Biochemist: The target is an Mnd1 HTH domain-containing protein from Boreoeutheria.

Target sequence: MSKKKGLSAEEKRTRMMEIFFETKDVFQLKDLEKIAPKEKGITSMSVKEVLQSLVDDGMVDCERIGTSNYYWAFPSKALHTRKRKLEALESQLSEGSQKHASLQKSIEKAKIGRCETAKQIK

Starting minibinder: MSREEYERRVREMLEEVKETARELARELNIPASKLREIKEGLSQIVEERLLNSDMPIEDVARNLQMMLKALVKEVMSQ

Predicted complex (target, then binder):
């Protein structure tokens, strides 16, 4: 019934990036709302959300010029952003491991019954 | 490279893009006041945003070209 949705959120993000890489142009949101449905099958209602997620991740640049926001992207920008995101996730994992170890000690002292959760987070 | 050298090279690229803007203005009959607005916009973006970013030097020229395109579209749409 609802199997006809088509594109996952990640697939929409990938296809949006293709628009930038293939055209090497600047766009306003209203431009992408026309292009993305026609060229990449991204519903016009999804475009703003997908675009904002890419800007938030640093894969698309957004500059306010006058009263309008303009968007563009390059492959080298996306690669650099991916490397920085990986580094941040690795840092978070290291911090999470330290916090997990601290919580594990607290759970052991409280001894409320189940210990399996700590082993699986690893 | 040093931060000082990076900034110097970026400002050199900015001046090159401003020359591109002048050439474009001649081709499109952009009034001098609008051309000034475009050039000031480029300078402001570089000094306030681009130089405060960690953009690799090899990407700067392409980003400045995009900023020029956006500024022209914005100024000409008014």
């Amino acid at each position: 019934m609802s199997k006809k949705k088509g594109l996952s959120a990640e697939e929409k993000r990938t296809r949006m990036m293709e628009i930038f890489f293939e055209t090497k142009d600047v766009f306003q949101l209203k431009d992408l709302e026309k292009i993305a449905p026609k060229e990449k099958g991204i519903t016009s209602m999804s475009v703003k959300e997908v675009l904002q997620s890419l800007v938030d991740d640093g894969m698309v640049d957004c500059e306010r010029i006058g009263t309008s926001n303009y968007y563009w992207a390059f492959p080298s920008k996306a690669l650099h952003t991916r490397k920085r995101k990986l580094e941040a996730l690795e840092s978070q994992l290291s911090e999470g491991s330290q916090k997990h170890a601290s919580l594990q000690k607290s759970i052991e002292k409280a001894k409320i019954g189940r210990c399996e959760t700590a082993k699986q987070i690893k | 490279m040093s931060r000082e050298e990076y900034e110097r090279r970026v400002r050199e690229m900015l001046e090159e893009v401003k020359e591109t803007a002048r050439e474009l203005a001649r081709e499109l009959n952009i009034p001098a006041s609008k051309l000034r607005e475009i050039k000031e916009g480029l300078s402001q973006i570089v000094e306030e945003r681009l130089l405060n970013s960690d953009m690799p030097i090899e990407d700067v020229a392409r980003n400045l070209q995009m900023m020029l395109k956006a500024l022209v579209k914005e100024v000409m749409s008014q």

Structural biologist: All structures and binding effects here are computed, not measured, and may be mistaken.

Biochemist: The first candidate is A70F. What does the binder's Ala70 touch?

Structural biologist: From the third helix, it rests against Ile65 and Tyr70 on the target's strands. Predicted affinity falls sharply with phenylalanine, and no reliable binding arrangement emerges. The ring probably needs more room than this close approach allows.

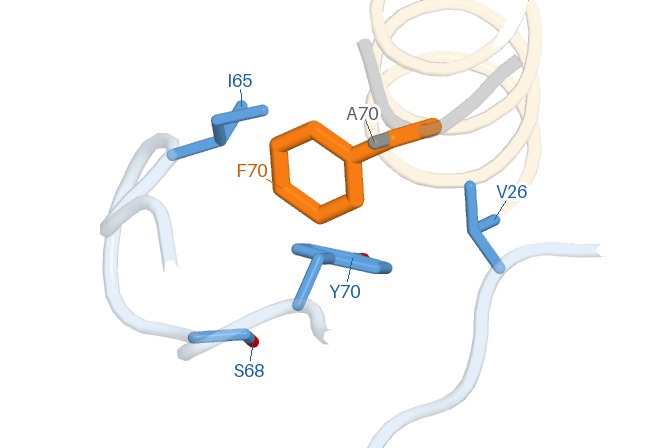
A70F overlaid on the baseline pose, with the old side chain gray, the new one orange, and target Val26, Ile65, Ser68 and Tyr70 blue. Here and below, any dashes link polar atoms that lie close in one sampled model; the text goes by what most predictions agree on, which may be fewer bonds.

Biochemist: What about A70E, against the same two target residues?

Structural biologist: It comes out far behind in the prediction, again without a dependable pose. Glutamate likely adds unwelcome bulk while burying a charge against a largely nonpolar surface.

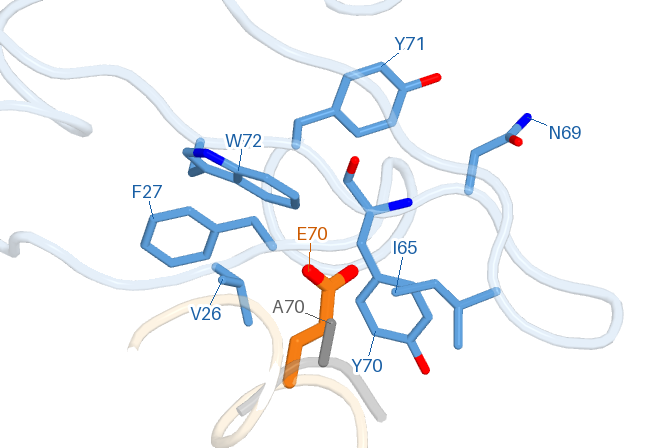
A70E overlaid on the baseline pose, near target Val26, Ile65, Tyr70 and Trp72.

Biochemist: And K73E?

Structural biologist: The binder's Lys73 forms a salt bridge with target Asp25, lies against Val26 and hydrogen-bonds to its backbone. The substitution is predicted to be severely damaging, leaving the pose uncertain. Reversing the charge presumably turns attraction to Asp25 into repulsion.

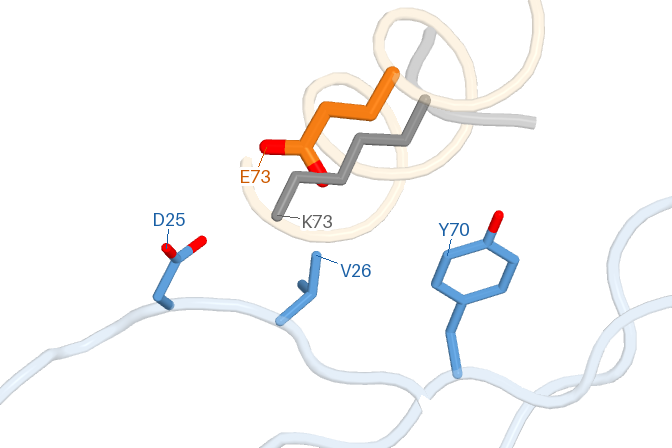
K73E overlaid on the baseline pose, with target Asp25, Val26 and Tyr70.

Biochemist: How does M66L fare?

Structural biologist: Met66, on the binder's third helix, nestles among target Asp25, Val26, Trp72 and Phe74. The leucine version is predicted to bind much more weakly. It loses Val26, and binder Asn63 loses its hydrogen bond to target Trp72, although binder Lys69 gains a salt bridge to Asp25. Branched leucine may be unable to follow the contour that flexible methionine fits.

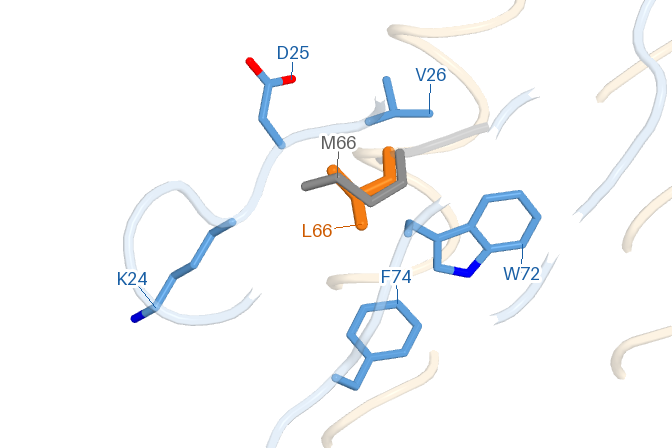
M66L among target Lys24, Asp25, Val26, Trp72 and Phe74.

Biochemist: What happens with I45F?

Structural biologist: Ile45, on the binder's second helix, only grazes target Ile65. With phenylalanine, predicted affinity rises. The ring reaches target Glu63 and Trp72, probably filling space that isoleucine leaves open. Elsewhere, binder Arg62 gains a hydrogen bond to target Ser76, while binder Lys73 and Glu74 give up some contacts. This becomes the baseline.

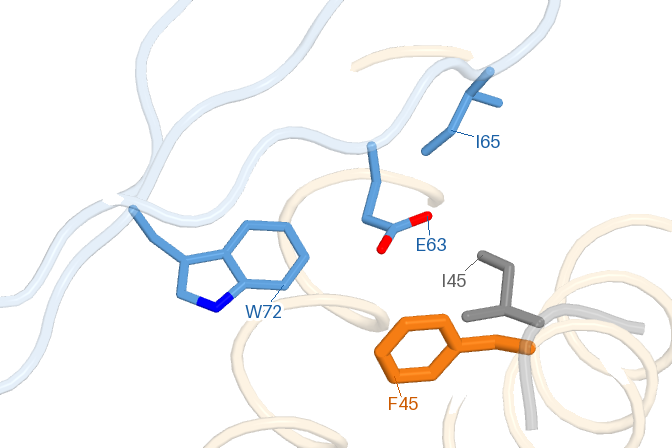
I45F with target Glu63, Ile65 and Trp72.

Biochemist: On that background, what does R62E do?

Structural biologist: The binder's Arg62 leans on target Phe74 and hydrogen-bonds to Ser76. The reversal is predicted to be tolerated, with no clear gain. Glutamate keeps both interactions, and binder Glu58 and Asp59 now reach target His80. A particular charge seems unnecessary here. The baseline keeps arginine.

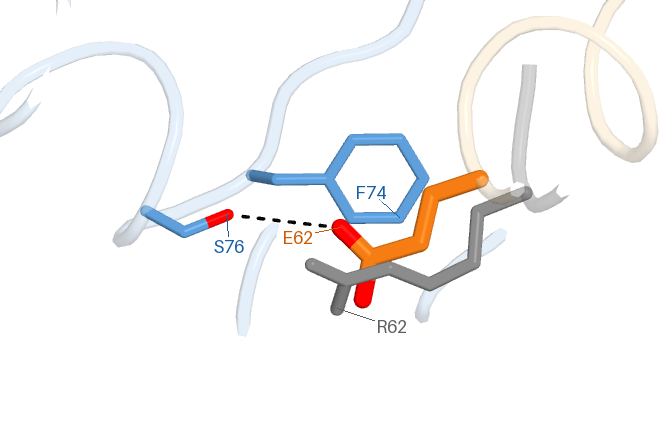
R62E beside target Phe74 and Ser76.

Biochemist: And Q44R?

Structural biologist: Gln44, on the binder's second helix, has no consistent contact with the target. Predicted affinity is essentially unchanged. Arginine finds no steady partner either, which likely explains the indifference, and glutamine stays.

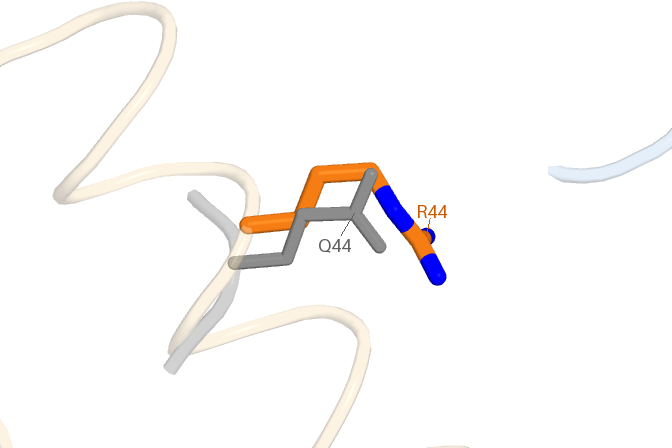
Q44R, with no target residue near enough to draw.

Biochemist: What does the prediction make of A70L?

Structural biologist: In this baseline, the binder's Ala70 touches target Tyr70. The modelled interface deteriorates badly, and the binder cannot be placed with confidence. Leucine is nonpolar and nonaromatic, so size looks like the common problem at this position.

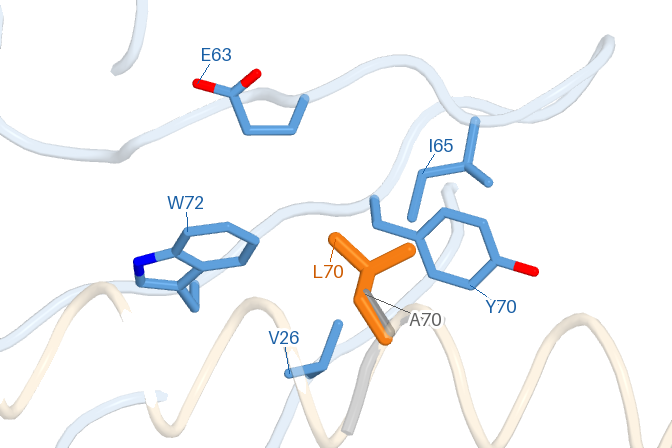
A70L overlaid on the baseline pose, among target Val26, Glu63, Ile65, Tyr70 and Trp72.

Biochemist: What about M67E?

Structural biologist: The binder's Met67 stretches from the third helix across target Glu63, Ile65 and Trp72. Predicted affinity drops steeply, and no convincing complex forms. Glutamate probably covers the nonpolar residues poorly and brings its negative charge close to that of Glu63.

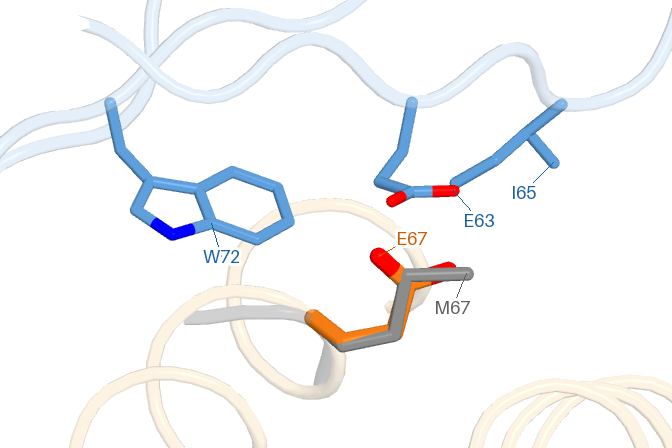
M67E overlaid on the baseline pose, with target Glu63, Ile65 and Trp72.

Biochemist: Where does D59I lead?

Structural biologist: Asp59, early in the binder's third helix, hydrogen-bonds to target Ser76. The substitution is predicted to be advantageous. Isoleucine settles against target Phe74 and the helical residues Ser76, Lys77 and His80, and binder Met55 now meets Lys77 too. The broader packing apparently outweighs the loss of hydrogen bonds, including those from binder Arg62 to target Ser76 and binder Lys73 to target Val26. The baseline now carries I45F+D59I.

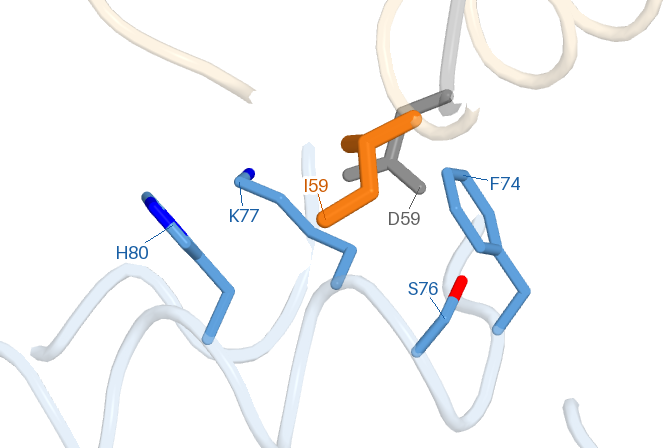
D59I with target Phe74, Ser76, Lys77 and His80.

Biochemist: How about R49K?

Structural biologist: Arg49, on the binder's second helix, lies against target Glu63 and forms a salt bridge with it. The candidate comes out level in the prediction. Lysine loses the packing but retains the bridge, suggesting that either positive side chain serves. Arginine remains in the baseline.

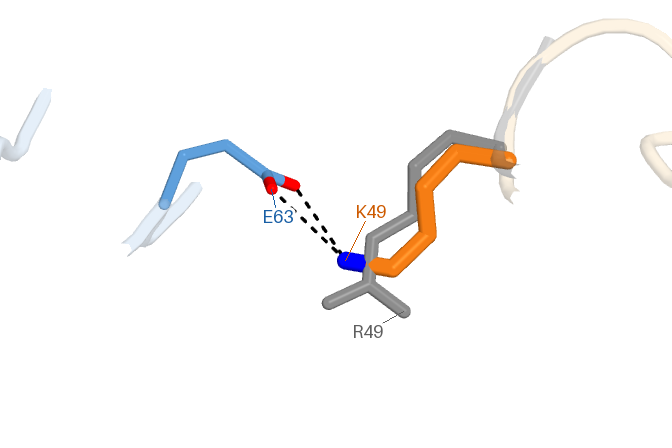
R49K beside target Glu63.

Biochemist: And A70V?

Structural biologist: The binder's Ala70 still sits against target Tyr70. With valine, the design is predicted to bind far more weakly. Valine actually touches more of the target, namely Val26, Ile65, Tyr70 and Trp72, but binder Met67 loses target Ile65 and binder Glu74 loses its hydrogen bond to target Ser68. Even this modest enlargement may wedge the helix out of position, so extra contacts need not mean a better fit.

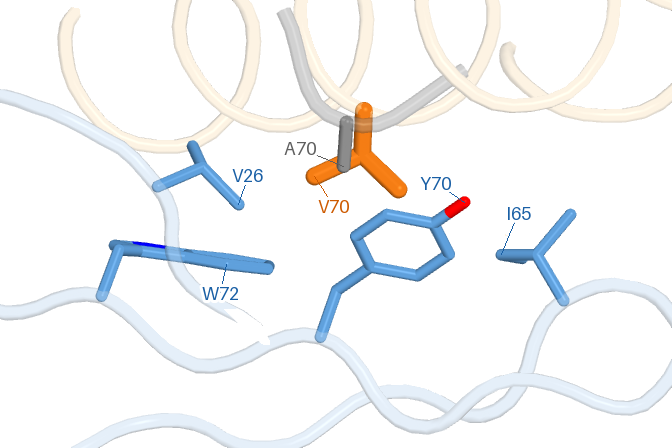
A70V among target Val26, Ile65, Tyr70 and Trp72.

Biochemist: What does M67Y give?

Structural biologist: The binder's Met67 covers target Glu63, Ile65 and Trp72. Tyrosine is predicted to be tolerated, without an advantage. It covers the same residues, though binder Phe45 loses Trp72 and binder Arg49 no longer packs against Glu63. Alongside the glutamate result, this suggests the site accepts a large uncharged side chain. Methionine stays.

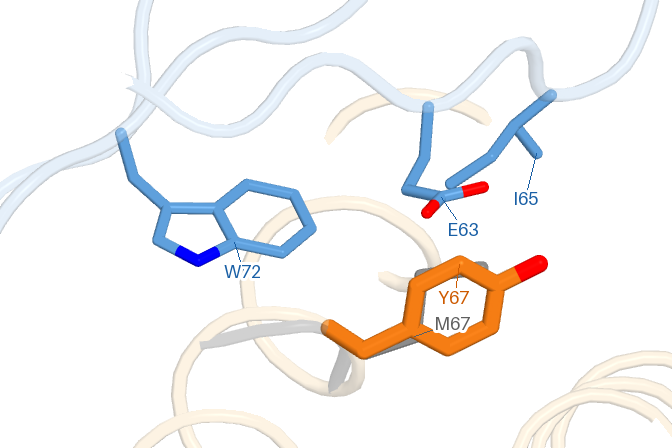
M67Y against target Glu63, Ile65 and Trp72.

Biochemist: What happens with N63M?

Structural biologist: The binder's Asn63, on the third helix, hydrogen-bonds to target Trp72 and touches Phe74. This candidate falls well behind in the prediction, with no trustworthy pose. Methionine's side chain cannot replace that hydrogen bond and is longer, and either difference could be responsible.

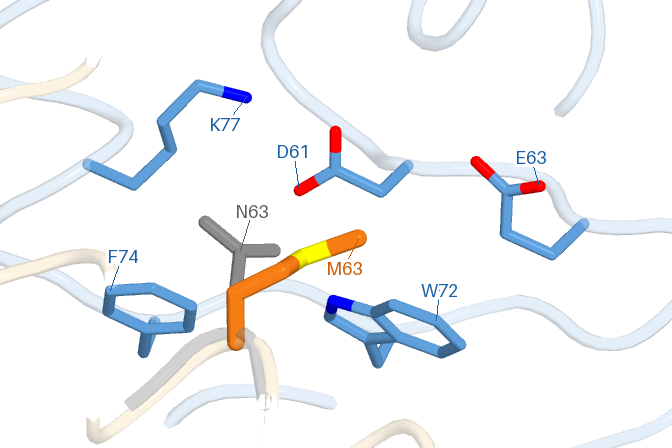
N63M overlaid on the baseline pose, near target Asp61, Glu63, Trp72, Phe74 and Lys77.

Biochemist: And A70W?

Structural biologist: It replaces the binder methyl group that touches target Tyr70 with an indole. Predicted affinity falls heavily, and the pose is unresolved. Like the other replacements for this alanine, tryptophan is probably too big for the gap.

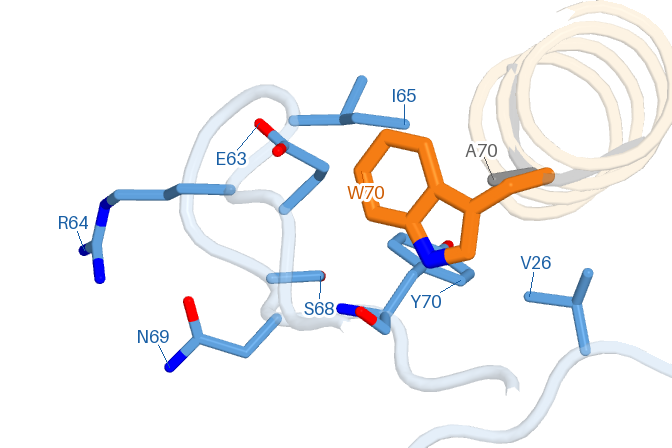
A70W overlaid on the baseline pose, near target Val26, Glu63, Ile65 and Tyr70.

Biochemist: How does M66W do?

Structural biologist: The binder's Met66 still fits between the target's Asp25 and Val26 on one hand and Trp72 and Phe74 on the other. Tryptophan is predicted to be very damaging, and no well-defined complex results. Together with leucine, it suggests that this site selects for a slender, flexible shape as well as nonpolar character.

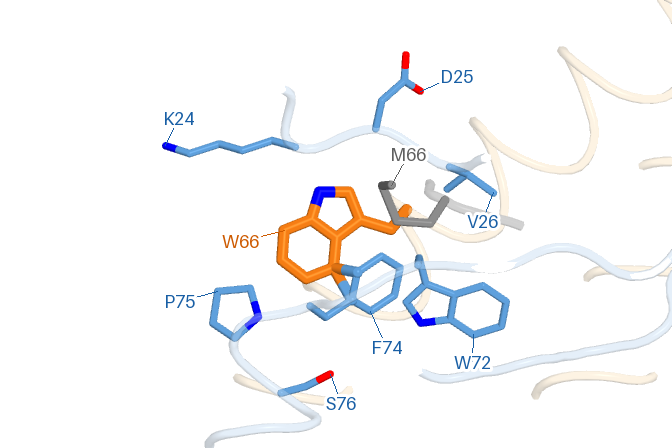
M66W overlaid on the baseline pose, among target Asp25, Val26, Trp72 and Phe74.

Biochemist: What about F45Y?

Structural biologist: The binder's Phe45 rests on target Glu63 and Trp72. The modelled interface holds steady. Tyrosine keeps the same partners and its hydroxyl adds no evident interaction, so the ring is probably what matters. Phenylalanine is retained.

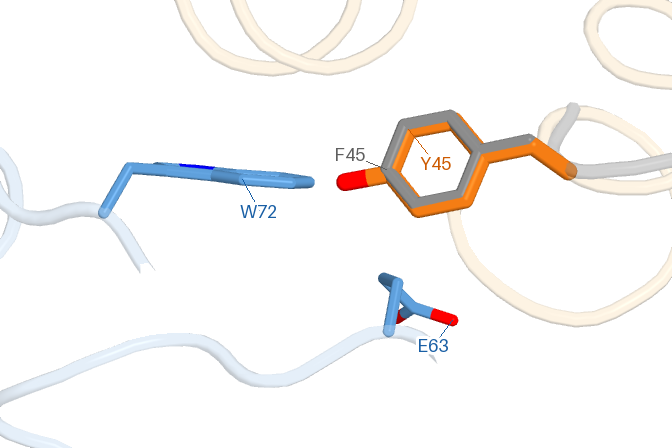
F45Y against target Glu63 and Trp72.

Biochemist: What is the effect of I59R?

Structural biologist: The binder's Ile59 is tucked against target Phe74, Ser76, Lys77 and His80. The arginine candidate is predicted to bind more weakly. Arginine makes no lasting contact, and binder Met55, Pro56 and Asn63 lose their packing against target Lys77, His80 and Phe74, respectively. A long, charged side chain seems ill suited to this patch, perhaps partly because Lys77 is also positive.

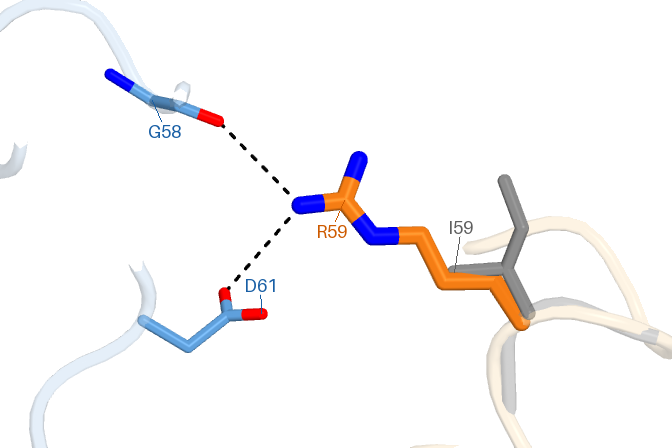
I59R with the previous binder overlaid on the new pose, showing target Gly58 and Asp61.

Biochemist: And I59Q, replacing the same isoleucine on that patch?

Structural biologist: It comes out behind in the prediction. Glutamine only brushes target Ser76, Lys77 and His80 and misses Phe74, while binder Met55 loses Lys77. Since neutral glutamine also trails, charge alone is unlikely to explain the preference, and compact nonpolar packing fits the results better. Isoleucine stays.

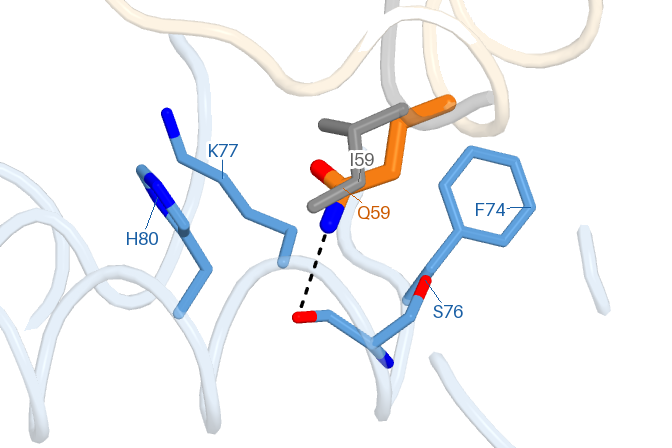
I59Q with target Phe74, Ser76, Lys77 and His80.

Biochemist: Which design is best overall?

Structural biologist: The one carrying I45F+D59I. It is predicted to bind much more tightly than the starting design, and its interface is modelled with confidence.

Final sequence: MSREEYERRVREMLEEVKETARELARELNIPASKLREIKEGLSQFVEERLLNSDMPIEIVARNLQMMLKALVKEVMSQ

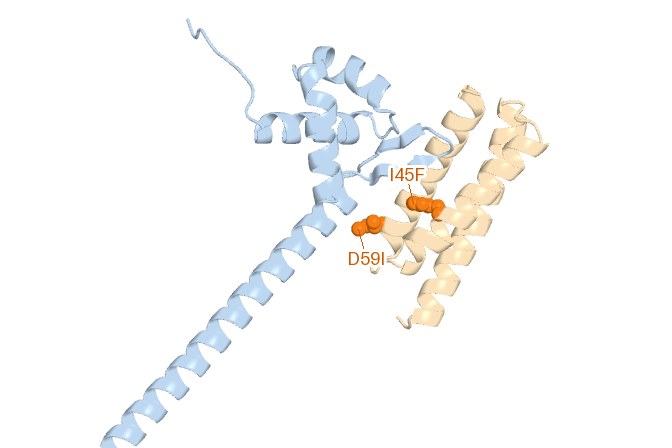
The final complex, with the target pale blue, the binder pale orange and the side chains that differ from the start as orange spheres.

Biochemist: So what does this target want from a binder?

Structural biologist: The predictions favor a helix seated closely across target Val26, Ile65, Tyr70, Trp72 and Phe74. On the binder, that means a tiny alanine at 70, a flexible methionine at 66, a hydrogen-bonding asparagine at 63, and methionine or tyrosine at 67. Positive residues at binder positions 73 and 49 pair with target Asp25 and Glu63, respectively. Binder Leu71 covers target Ile65, and binder Glu74 hydrogen-bonds to target Ser68 and Tyr70, though neither is tested by substitution.

The predicted gains come from extending the packing around that core, with an aromatic ring at binder position 45 against target Glu63 and Trp72, and isoleucine at binder position 59 against target Phe74 and the adjoining helix. Binder positions 44 and 62 accept the changes tried. The predictions argue against enlarging the binder's Ala70, putting leucine or tryptophan at 66, trading Asn63 for methionine, placing a negative charge at 67 or 73, and using a polar or charged side chain at 59.